# Antibody mutations at the AlpA interface

A helix-borne arginine, ringed by acidic antibody side chains, marked the modelled binding site on AlpA, a putative DNA-binding transcriptional regulator from Micromonosporaceae. All structures and binding effects were computed rather than measured.

Target sequence: MESSTFRLMGVHEIRIRIGGLSRQQAYLLVNRPDFPEPVAVLAQGKVWLVDEVEAWLTTRQSSEEGDLRPP

Starting antibody Fv: VH: QVQLVQSGAEVKKPGASVKVSCKGSGYNFTDVDIHWVRQAPGQRLEWIGEIDPEDGETYYNQKFKGRVTLTVDISASTAYMELSSLRSEDTAVYYCARGLDPGSSYDDKEVWGQGTLVTVSS VL: DVVMTQSPLSLPVTPGEPASISCRSSQSLVNRFGINNLNWYLQKPGQSPQLLIYGASIRASGVPDRFSGSGSGTDFTLKISRVEAEDVGVYYCMQFGRTPSTFGQGTKVEIK

Structure prediction before any mutation:
């Protein structure tokens, strides 16, 4: 098990983790009222804790393997 | 201020090509997609395609596949749309738009260029 | 392609009165996260389109609170609680859940 205490992710990493999200769709996702708050807001963008994003994803109970751009 | 400024109006003959430019300023050009939309006189808006300036990935409306090419010049913060084999029904105002930036600190806005009239006539 | 159908196509209104515009999609626009891939735009006379509502219900920055969006899946509504003269123009819904993104026919709102 990895022992990092500060695993961080930006929007790019979130789009990769979830898979198949356009930038528009990612914008909607990260601005949901129930989405985790950023741990930091930098000049280059918002930063989240990986553990909080993963916990949020688990509580959403996604039933699909990925949300790729549909045909 | 975030701004998209497009090249000027064009008059073309059938069979020619047109290349419309869209220069972005006031933001990090590679952070958001650029979309292209056109509007023929009296018609609804019609999506042409989009390009991710970061990696050059493109998505095209199949209606235009084979005739439209989207490109970017990151160093000039400029996106281009080239439409070839022009027909009279391609007469329209062509818009570029940058989407909302999911990584933006706060209150981002979707921004549209001023539009570029392309007239195709013999 | 996903077909977007607006009604009415023409909507003359008296200033101060409410307005309501319907948009229906031929396919569901809600994704697995409960996000609706539906935006509303206003194109004022002689201007580029401007984003009003994104994600079906979220007002874009700077948009007055008299504008509201609702709906999910295939049925969506834009409401203007009290129409003002500056609200005239053509309103479009747009889906971006499936390629190609597609627009409705537009609803022309004008003062009578």
């Amino acid at each position: 098990m990895e022992s990092s205490t500060f695993r961080l992710m930006g929007v790019h990493e979130i789009r990769i983790r979830i898979g198949g999200l356009s930038r528009q769709q990612a914008y909607l996702l990260v601005n949901r009222p129930d989405f985790p708050e950023p741990v930091a807001v930098l000049a280059q963008g918002k930063v989240w804790l990986v553990d909080e994003v993963e916990a949020w994803l688990t509580t959403r109970q996604s039933s699909e393997e990925g949300d790729l751009r549909p045909p | 201020q975030v701004q998209l400024v497009q090249s000027g109006a064009e008059v073309k003959k059938p069979g020619a090509s047109v290349k419309v430019s869209c220069k972005g300023s006031g933001y990090n050009f590679t952070d958001v997609d650029i979309h292209w939309v056109r509007q023929a006189p009296g018609q609804r808006l019609e999506w042409i395609g989009e390009i991710d300036p970061e990696d050059g990935e493109t998505y095209y409306n199949q209606k235009f596949k084979g005739r439209v090419t989207l490109t970017v010049d990151i160093s000039a913060s400029t996106a281009y749309m080239e439409l070839s084999s022009l027909r009279s029904e391609d007469t329209a105002v062509y818009y570029c738009a940058r989407g909302l930036d999911p990584g933006s600190s706060y209150d981002d806005k979707e921004v549209w260029g001023q539009g570029t009239l392309v007239t195709v006539s013999s | 392609d996903v077909v977007m159908t607006q009604s009415p196509l023409s909507l003359p209104v008296t200033p101060g009165e409410p307005a309501s515009i319907s948009c229906r999609s031929s396919q569901s626009l809600v994704n697995r996260f409960g996000i609706n891939n539906l935006n509303w735009y206003l194109q004022k006379p002689g201007q580029s389109p401007q984003l009003l509502i994104y994600g079906a219900s979220i007002r874009a920055s700077g948009v007055p609170d008299r504008f509201s969006g609702s709906g999910s899946g295939t049925d969506f509504t834009l409401k203007i609680s009290r129409v003002e003269a500056e609200d005239v123009g053509v309103y479009y819904c747009m889906q971006f859940g499936r390629t190609p993104s597609t627009f409705g026919q537009g609803t022309k709102v004008e003062i009578k």

Numbering is sequential along each chain. HC and LC denote the antibody's heavy and light chains, and unprefixed residues belong to the target. Each round began from the parent sequence, the best design up to then.

## Round 1: LC R32F

LC R32, in CDR-L1, lay against target G66. With phenylalanine there, the predicted interface became neither stronger nor weaker, and the mutation was dropped. The ring only grazed R60, while a hydrogen bond gained from LC N37 to Q25 may have offset nearby losses.

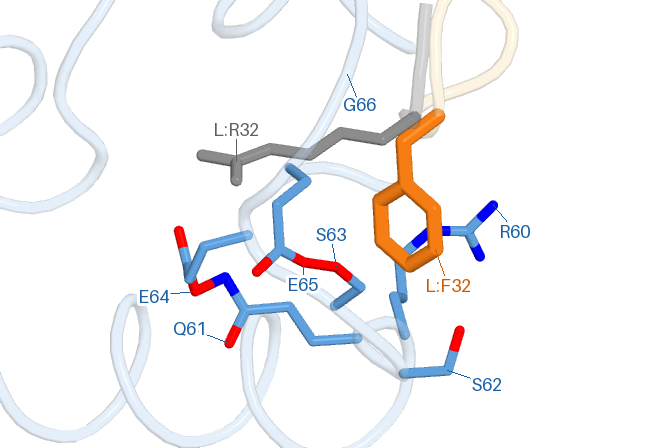
LC R32F near target R60 and G66, with the old side chain gray, the new one orange and target residues blue. Here and below, any dashes link polar atoms that lie close in one sampled model; the text goes by what most predictions agree on, which may be fewer bonds.

## Round 2: HC D31W

HC D31, in CDR-H1, hydrogen-bonded through its backbone to target R23. Tryptophan appeared neutral for computed binding and was not kept. It added packing against Q44 and preserved the backbone bond, which evidently did not require aspartate.

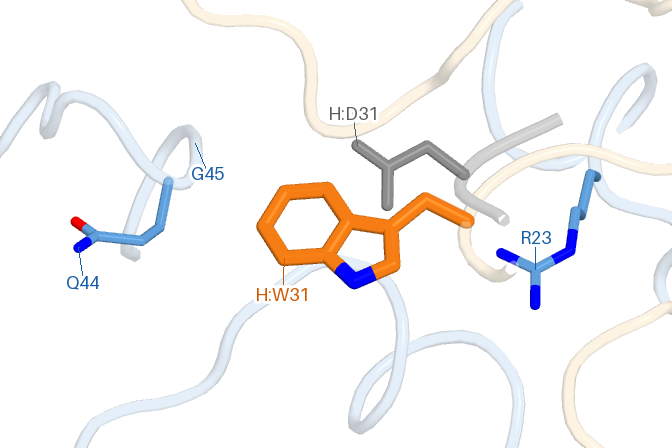
HC D31W with target R23, Q44 and G45.

## Round 3: LC F33N and LC G55A

LC F33, in CDR-L1, nestled against target I18, L29, W56 and L57, while LC G55, in CDR-L2, skimmed L28. The double variant had lower predicted affinity than the parent sequence and was discarded. No reliable binding geometry emerged. Placing a polar amide at a hydrophobic patch was the likelier cause, although neither mutation was tested alone.

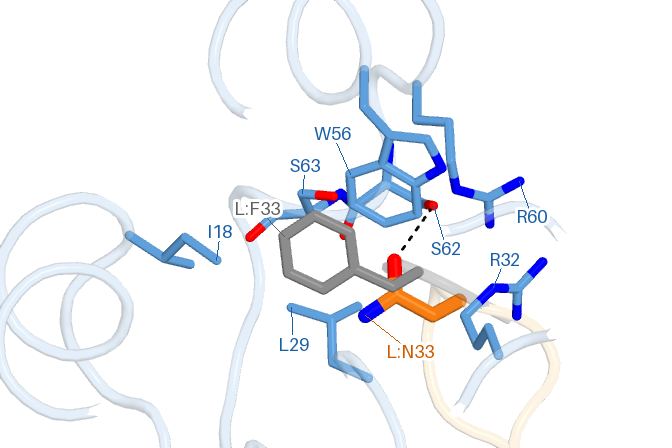
LC F33N with target I18, L29 and W56.

## Round 4: LC N37Y

LC N37, in CDR-L1, scarcely reached target Q25 and L28. Compared with the parent sequence, tyrosine was predicted to enhance affinity, and it was carried forward. The larger ring packed against both helical residues, probably filling enough space to outweigh a lost backbone hydrogen bond from LC F33 to R60.

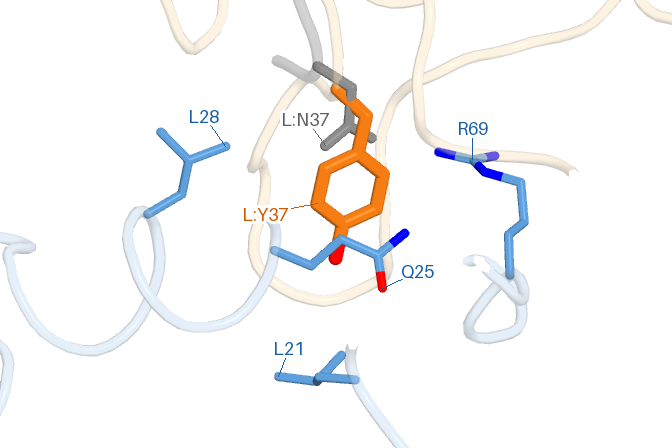
LC N37Y with target L21, Q25 and L28.

## Round 5: LC F96I

LC F96, in CDR-L3, rested against target Q24, Q25 and L28, with a backbone hydrogen bond to Q25. Under LC F96I, the modelled interface became weaker, so phenylalanine stayed. Isoleucine kept the bond but lost the packing against Q25, suggesting that a branched side chain fitted this surface less well than a flat ring.

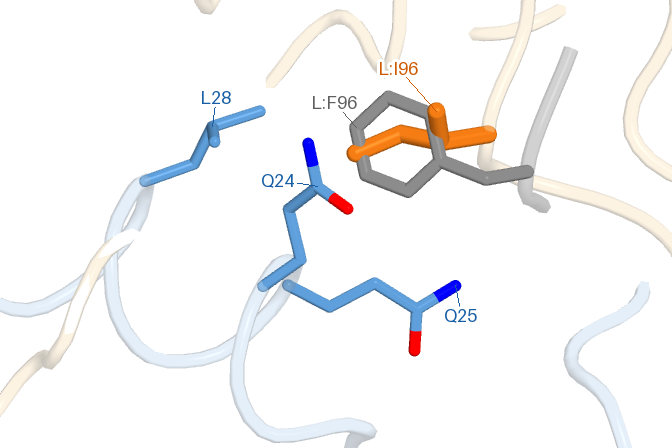
LC F96I with target Q24, Q25 and L28.

## Round 6: HC S104V and LC Y37T

HC S104, in CDR-H3, made a backbone hydrogen bond to target K46, and LC Y37 covered Q25 and L28. In the predictions, the paired mutations appeared to compromise binding and were rejected. The antibody shifted, valine lost the K46 bond, and threonine packed against Q25 but not L28. Either loss could have been responsible.

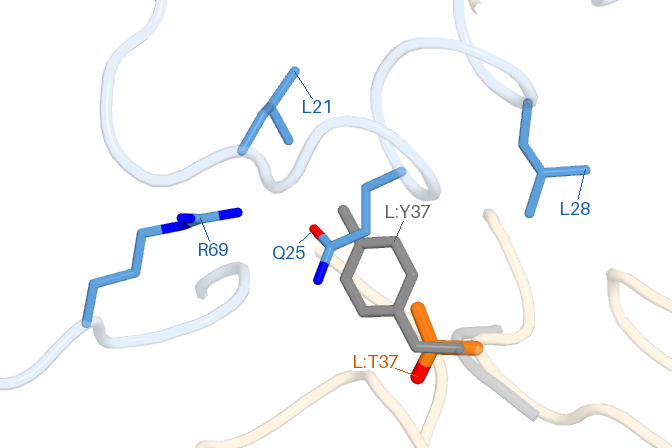
LC Y37T with target L21, Q25 and L28.

## Round 7: LC F96S

Serine replaced the LC F96 ring that lay across target Q24, Q25 and L28. This variant's predicted affinity was far lower than that of the parent sequence, which was retained. The complex could not be modelled with confidence. Serine was presumably too small and polar to supply even the partial packing of isoleucine.

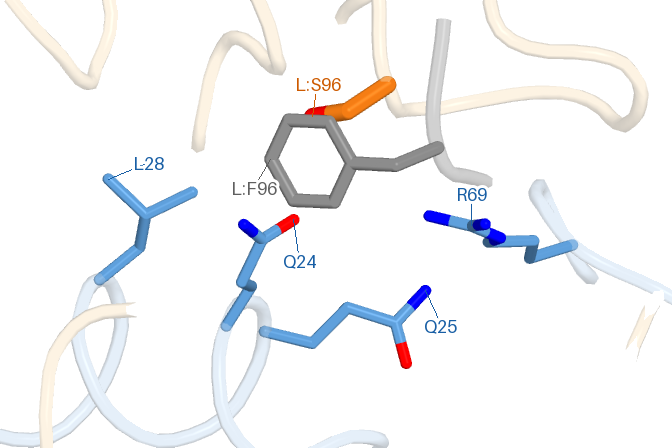
LC F96S with target Q24, Q25 and L28.

## Round 8: LC S28Q

LC S28, in CDR-L1, had no persistent contact with the target. Glutamine was predicted to preserve affinity and was not adopted. It merely brushed L68, probably too peripheral a contact to matter, while HC H35 gained a hydrogen bond to Q24.

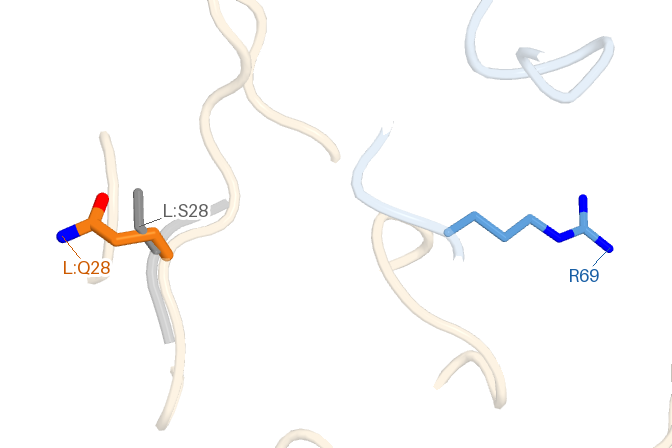
LC S28Q with target R69.

## Round 9: HC V32A

HC V32, in CDR-H1, made only glancing contact with target R23. With alanine, the predicted interface became stronger, and the mutation joined the parent sequence. Alanine itself made no lasting contact. Elsewhere, HC H35 hydrogen-bonded to Q24, HC D108 packed against Y27 and LC R32 formed a salt bridge with D67, although HC D52 lost its bridge to R15. The smaller residue may have let neighbouring loops settle differently.

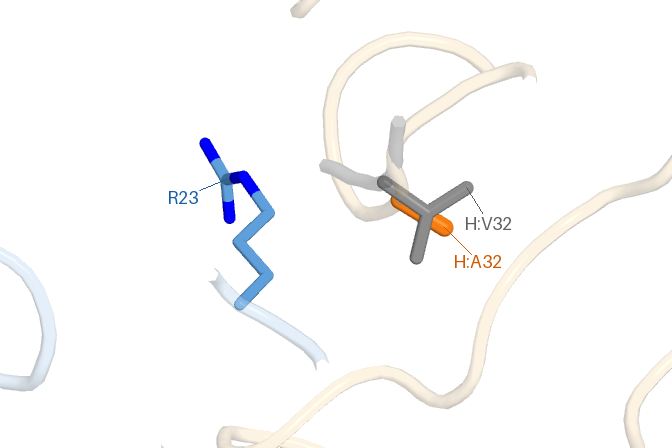
HC V32A with target R23.

## Round 10: HC L100V

HC L100, in CDR-H3, leaned on target Y27. Valine appeared neutral in the calculations, so leucine remained. The shorter hydrophobic side chain still reached Y27, which apparently sufficed despite loss of the salt bridge between LC R32 and D67.

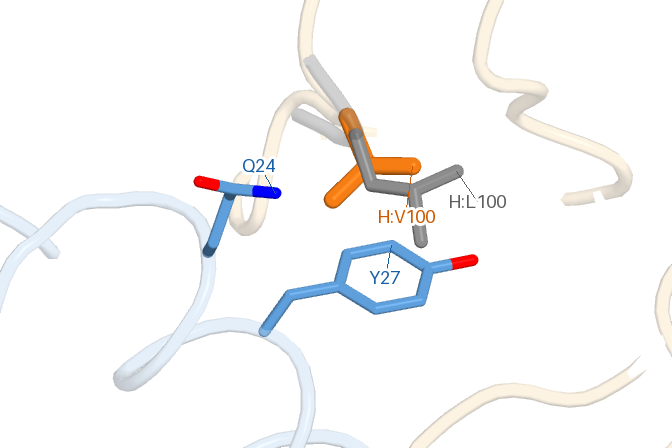
HC L100V with target Q24 and Y27.

## Round 11: HC G103N and LC F96H

HC G103, in CDR-H3, lightly touched target V11, G45 and K46, while LC F96 covered Q24, Q25 and L28. The double variant had higher predicted affinity and became the parent sequence. Asparagine packed against V11 and G45 and hydrogen-bonded to the K46 backbone. Histidine kept the Q25 backbone bond and Q24 packing, and both it and LC N39 gained hydrogen bonds to Q24. Filling the space beside glycine and offering glutamine a polar ring were both plausible benefits, but they could not be separated.

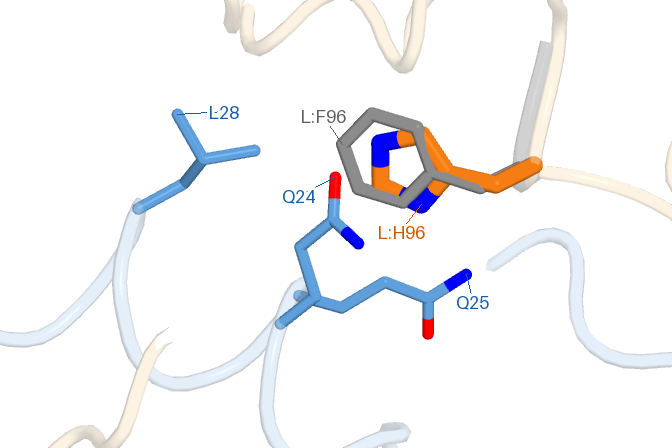
LC F96H with target Q24, Q25 and L28.

## Round 12: HC Y106V

HC Y106, in CDR-H3, contacted target N31 and made a backbone hydrogen bond to Y27. Under HC Y106V, the computed interface strength was essentially unchanged, and tyrosine stayed. Valine reproduced both interactions, suggesting that the ring was dispensable.

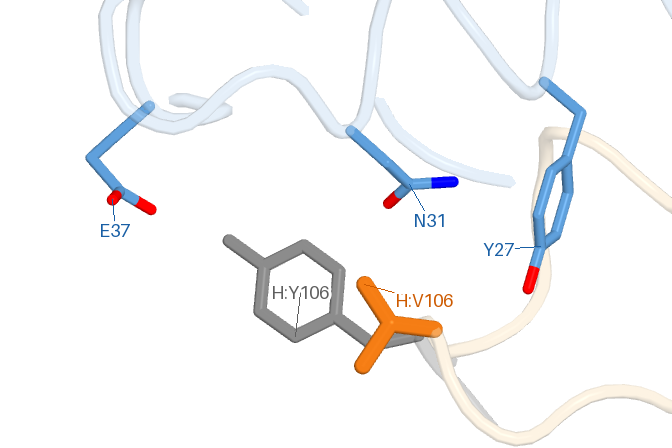
HC Y106V with target Y27, N31 and E37.

## Round 13: LC T99I

LC T99, in CDR-L3, sat against target P70. Isoleucine appeared to leave predicted binding unaltered and was not kept. It packed against R69 and P71 and formed a main-chain hydrogen bond with R69, while HC D31 lost its bond to R23. Extra contacts with this possibly mobile tail may have been worth little.

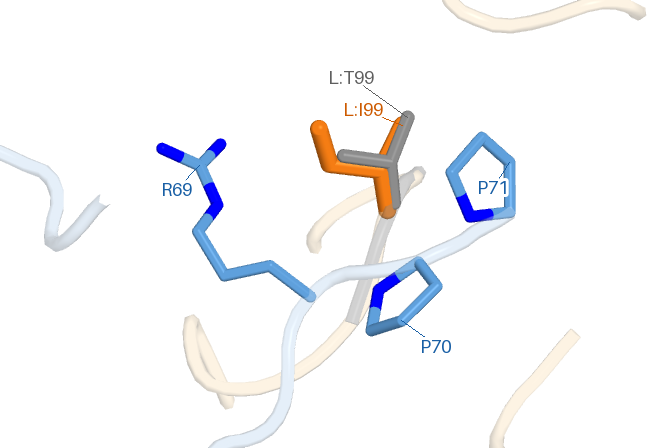
LC T99I with target R69, P70 and P71.

## Round 14: LC Y37N

LC Y37, by now packed against target Q25, L28 and L68, was returned to asparagine. This variant's predicted affinity was far lower, so tyrosine was retained. Asparagine hardly reached Q25 and L28, and LC H96 lost its hydrogen bond to Q24. As in round 4, the position seemed to need the reach of a large ring.

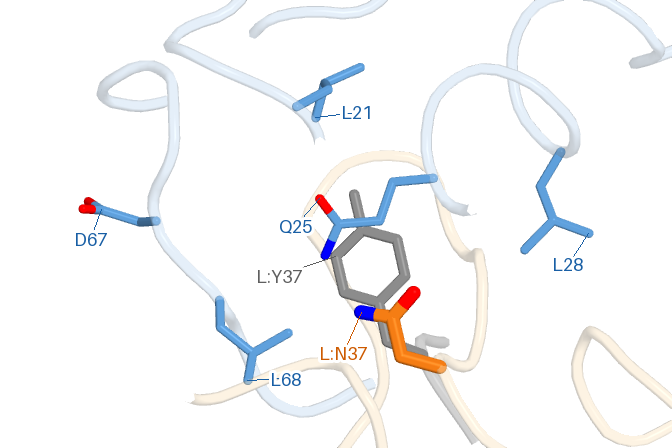
LC Y37N with target Q25, L28 and L68.

## Round 15: HC D31G

HC D31 still held target R23 through a backbone hydrogen bond. Relative to the parent sequence, glycine was predicted to enhance affinity, and it was adopted. It only skimmed R23, and LC N39 and LC H96 lost their hydrogen bonds to Q24. These contacts did not explain the gain.

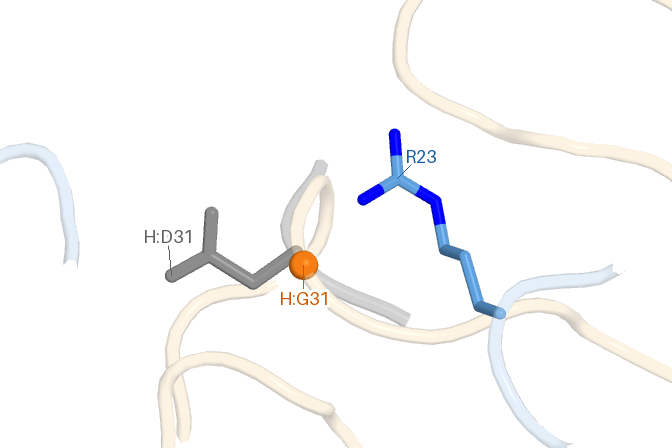
HC D31G with target R23.

## Round 16: LC R98Q

LC R98, in CDR-L3, lay against target L68. With glutamine, the modelled interface became neither stronger nor weaker, and arginine stayed. Glutamine made no stable contact, LC R32 released G66 and D67, and LC G97 lost its main-chain bond to R69, again suggesting that tail contacts contributed little.

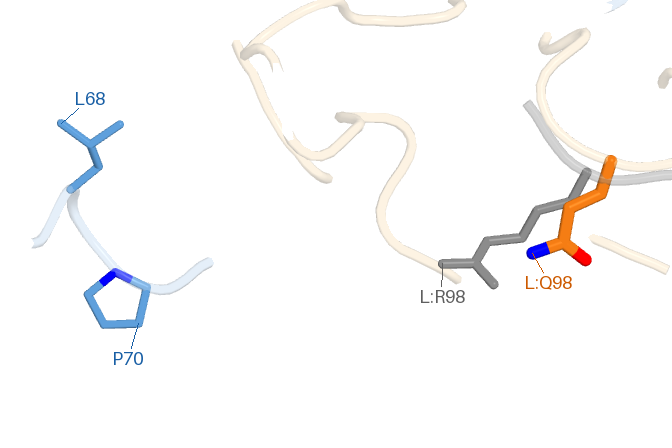
LC R98Q with target L68 and P70.

## Resulting design

The best design, from round 15, carried HC D31G, HC V32A, HC G103N, LC N37Y and LC F96H. Its interface was modelled with confidence, and its predicted binding ranked far above that of the starting Fv.

Final sequence: VH: QVQLVQSGAEVKKPGASVKVSCKGSGYNFTGADIHWVRQAPGQRLEWIGEIDPEDGETYYNQKFKGRVTLTVDISASTAYMELSSLRSEDTAVYYCARGLDPNSSYDDKEVWGQGTLVTVSS VL: DVVMTQSPLSLPVTPGEPASISCRSSQSLVNRFGINYLNWYLQKPGQSPQLLIYGASIRASGVPDRFSGSGSGTDFTLKISRVEAEDVGVYYCMQHGRTPSTFGQGTKVEIK

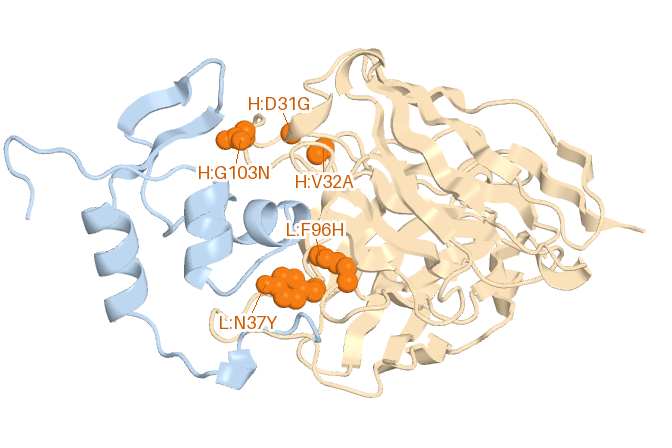
The final complex, with the target pale blue, the antibody pale orange and side chains differing from the start shown as orange spheres.

## What the predictions favored

The predictions favored rings against the target's helices: phenylalanine at LC 33 on the patch formed by I18, L29, W56 and L57, tyrosine at LC 37 across Q25 and L28, and phenylalanine or histidine at LC 96 beside Q24. Histidine was assessed only together with HC G103N. Every variant that replaced one of these rings with a small polar or branched residue fared worse, arguing against such swaps, although LC 33 was never changed alone.

On the heavy chain, the preferred model surrounded R23 with acidic HC D33, HC D52 and HC E54 and set HC P102 against V11 and Y27, though none of these was varied. It also placed an aliphatic residue at HC 100 against Y27, with HC N103 and HC S104 hydrogen-bonding to K46. Small residues were favored at HC 31 and HC 32, whereas added bulk at HC 31 or extra contact with the target's tail brought no predicted benefit.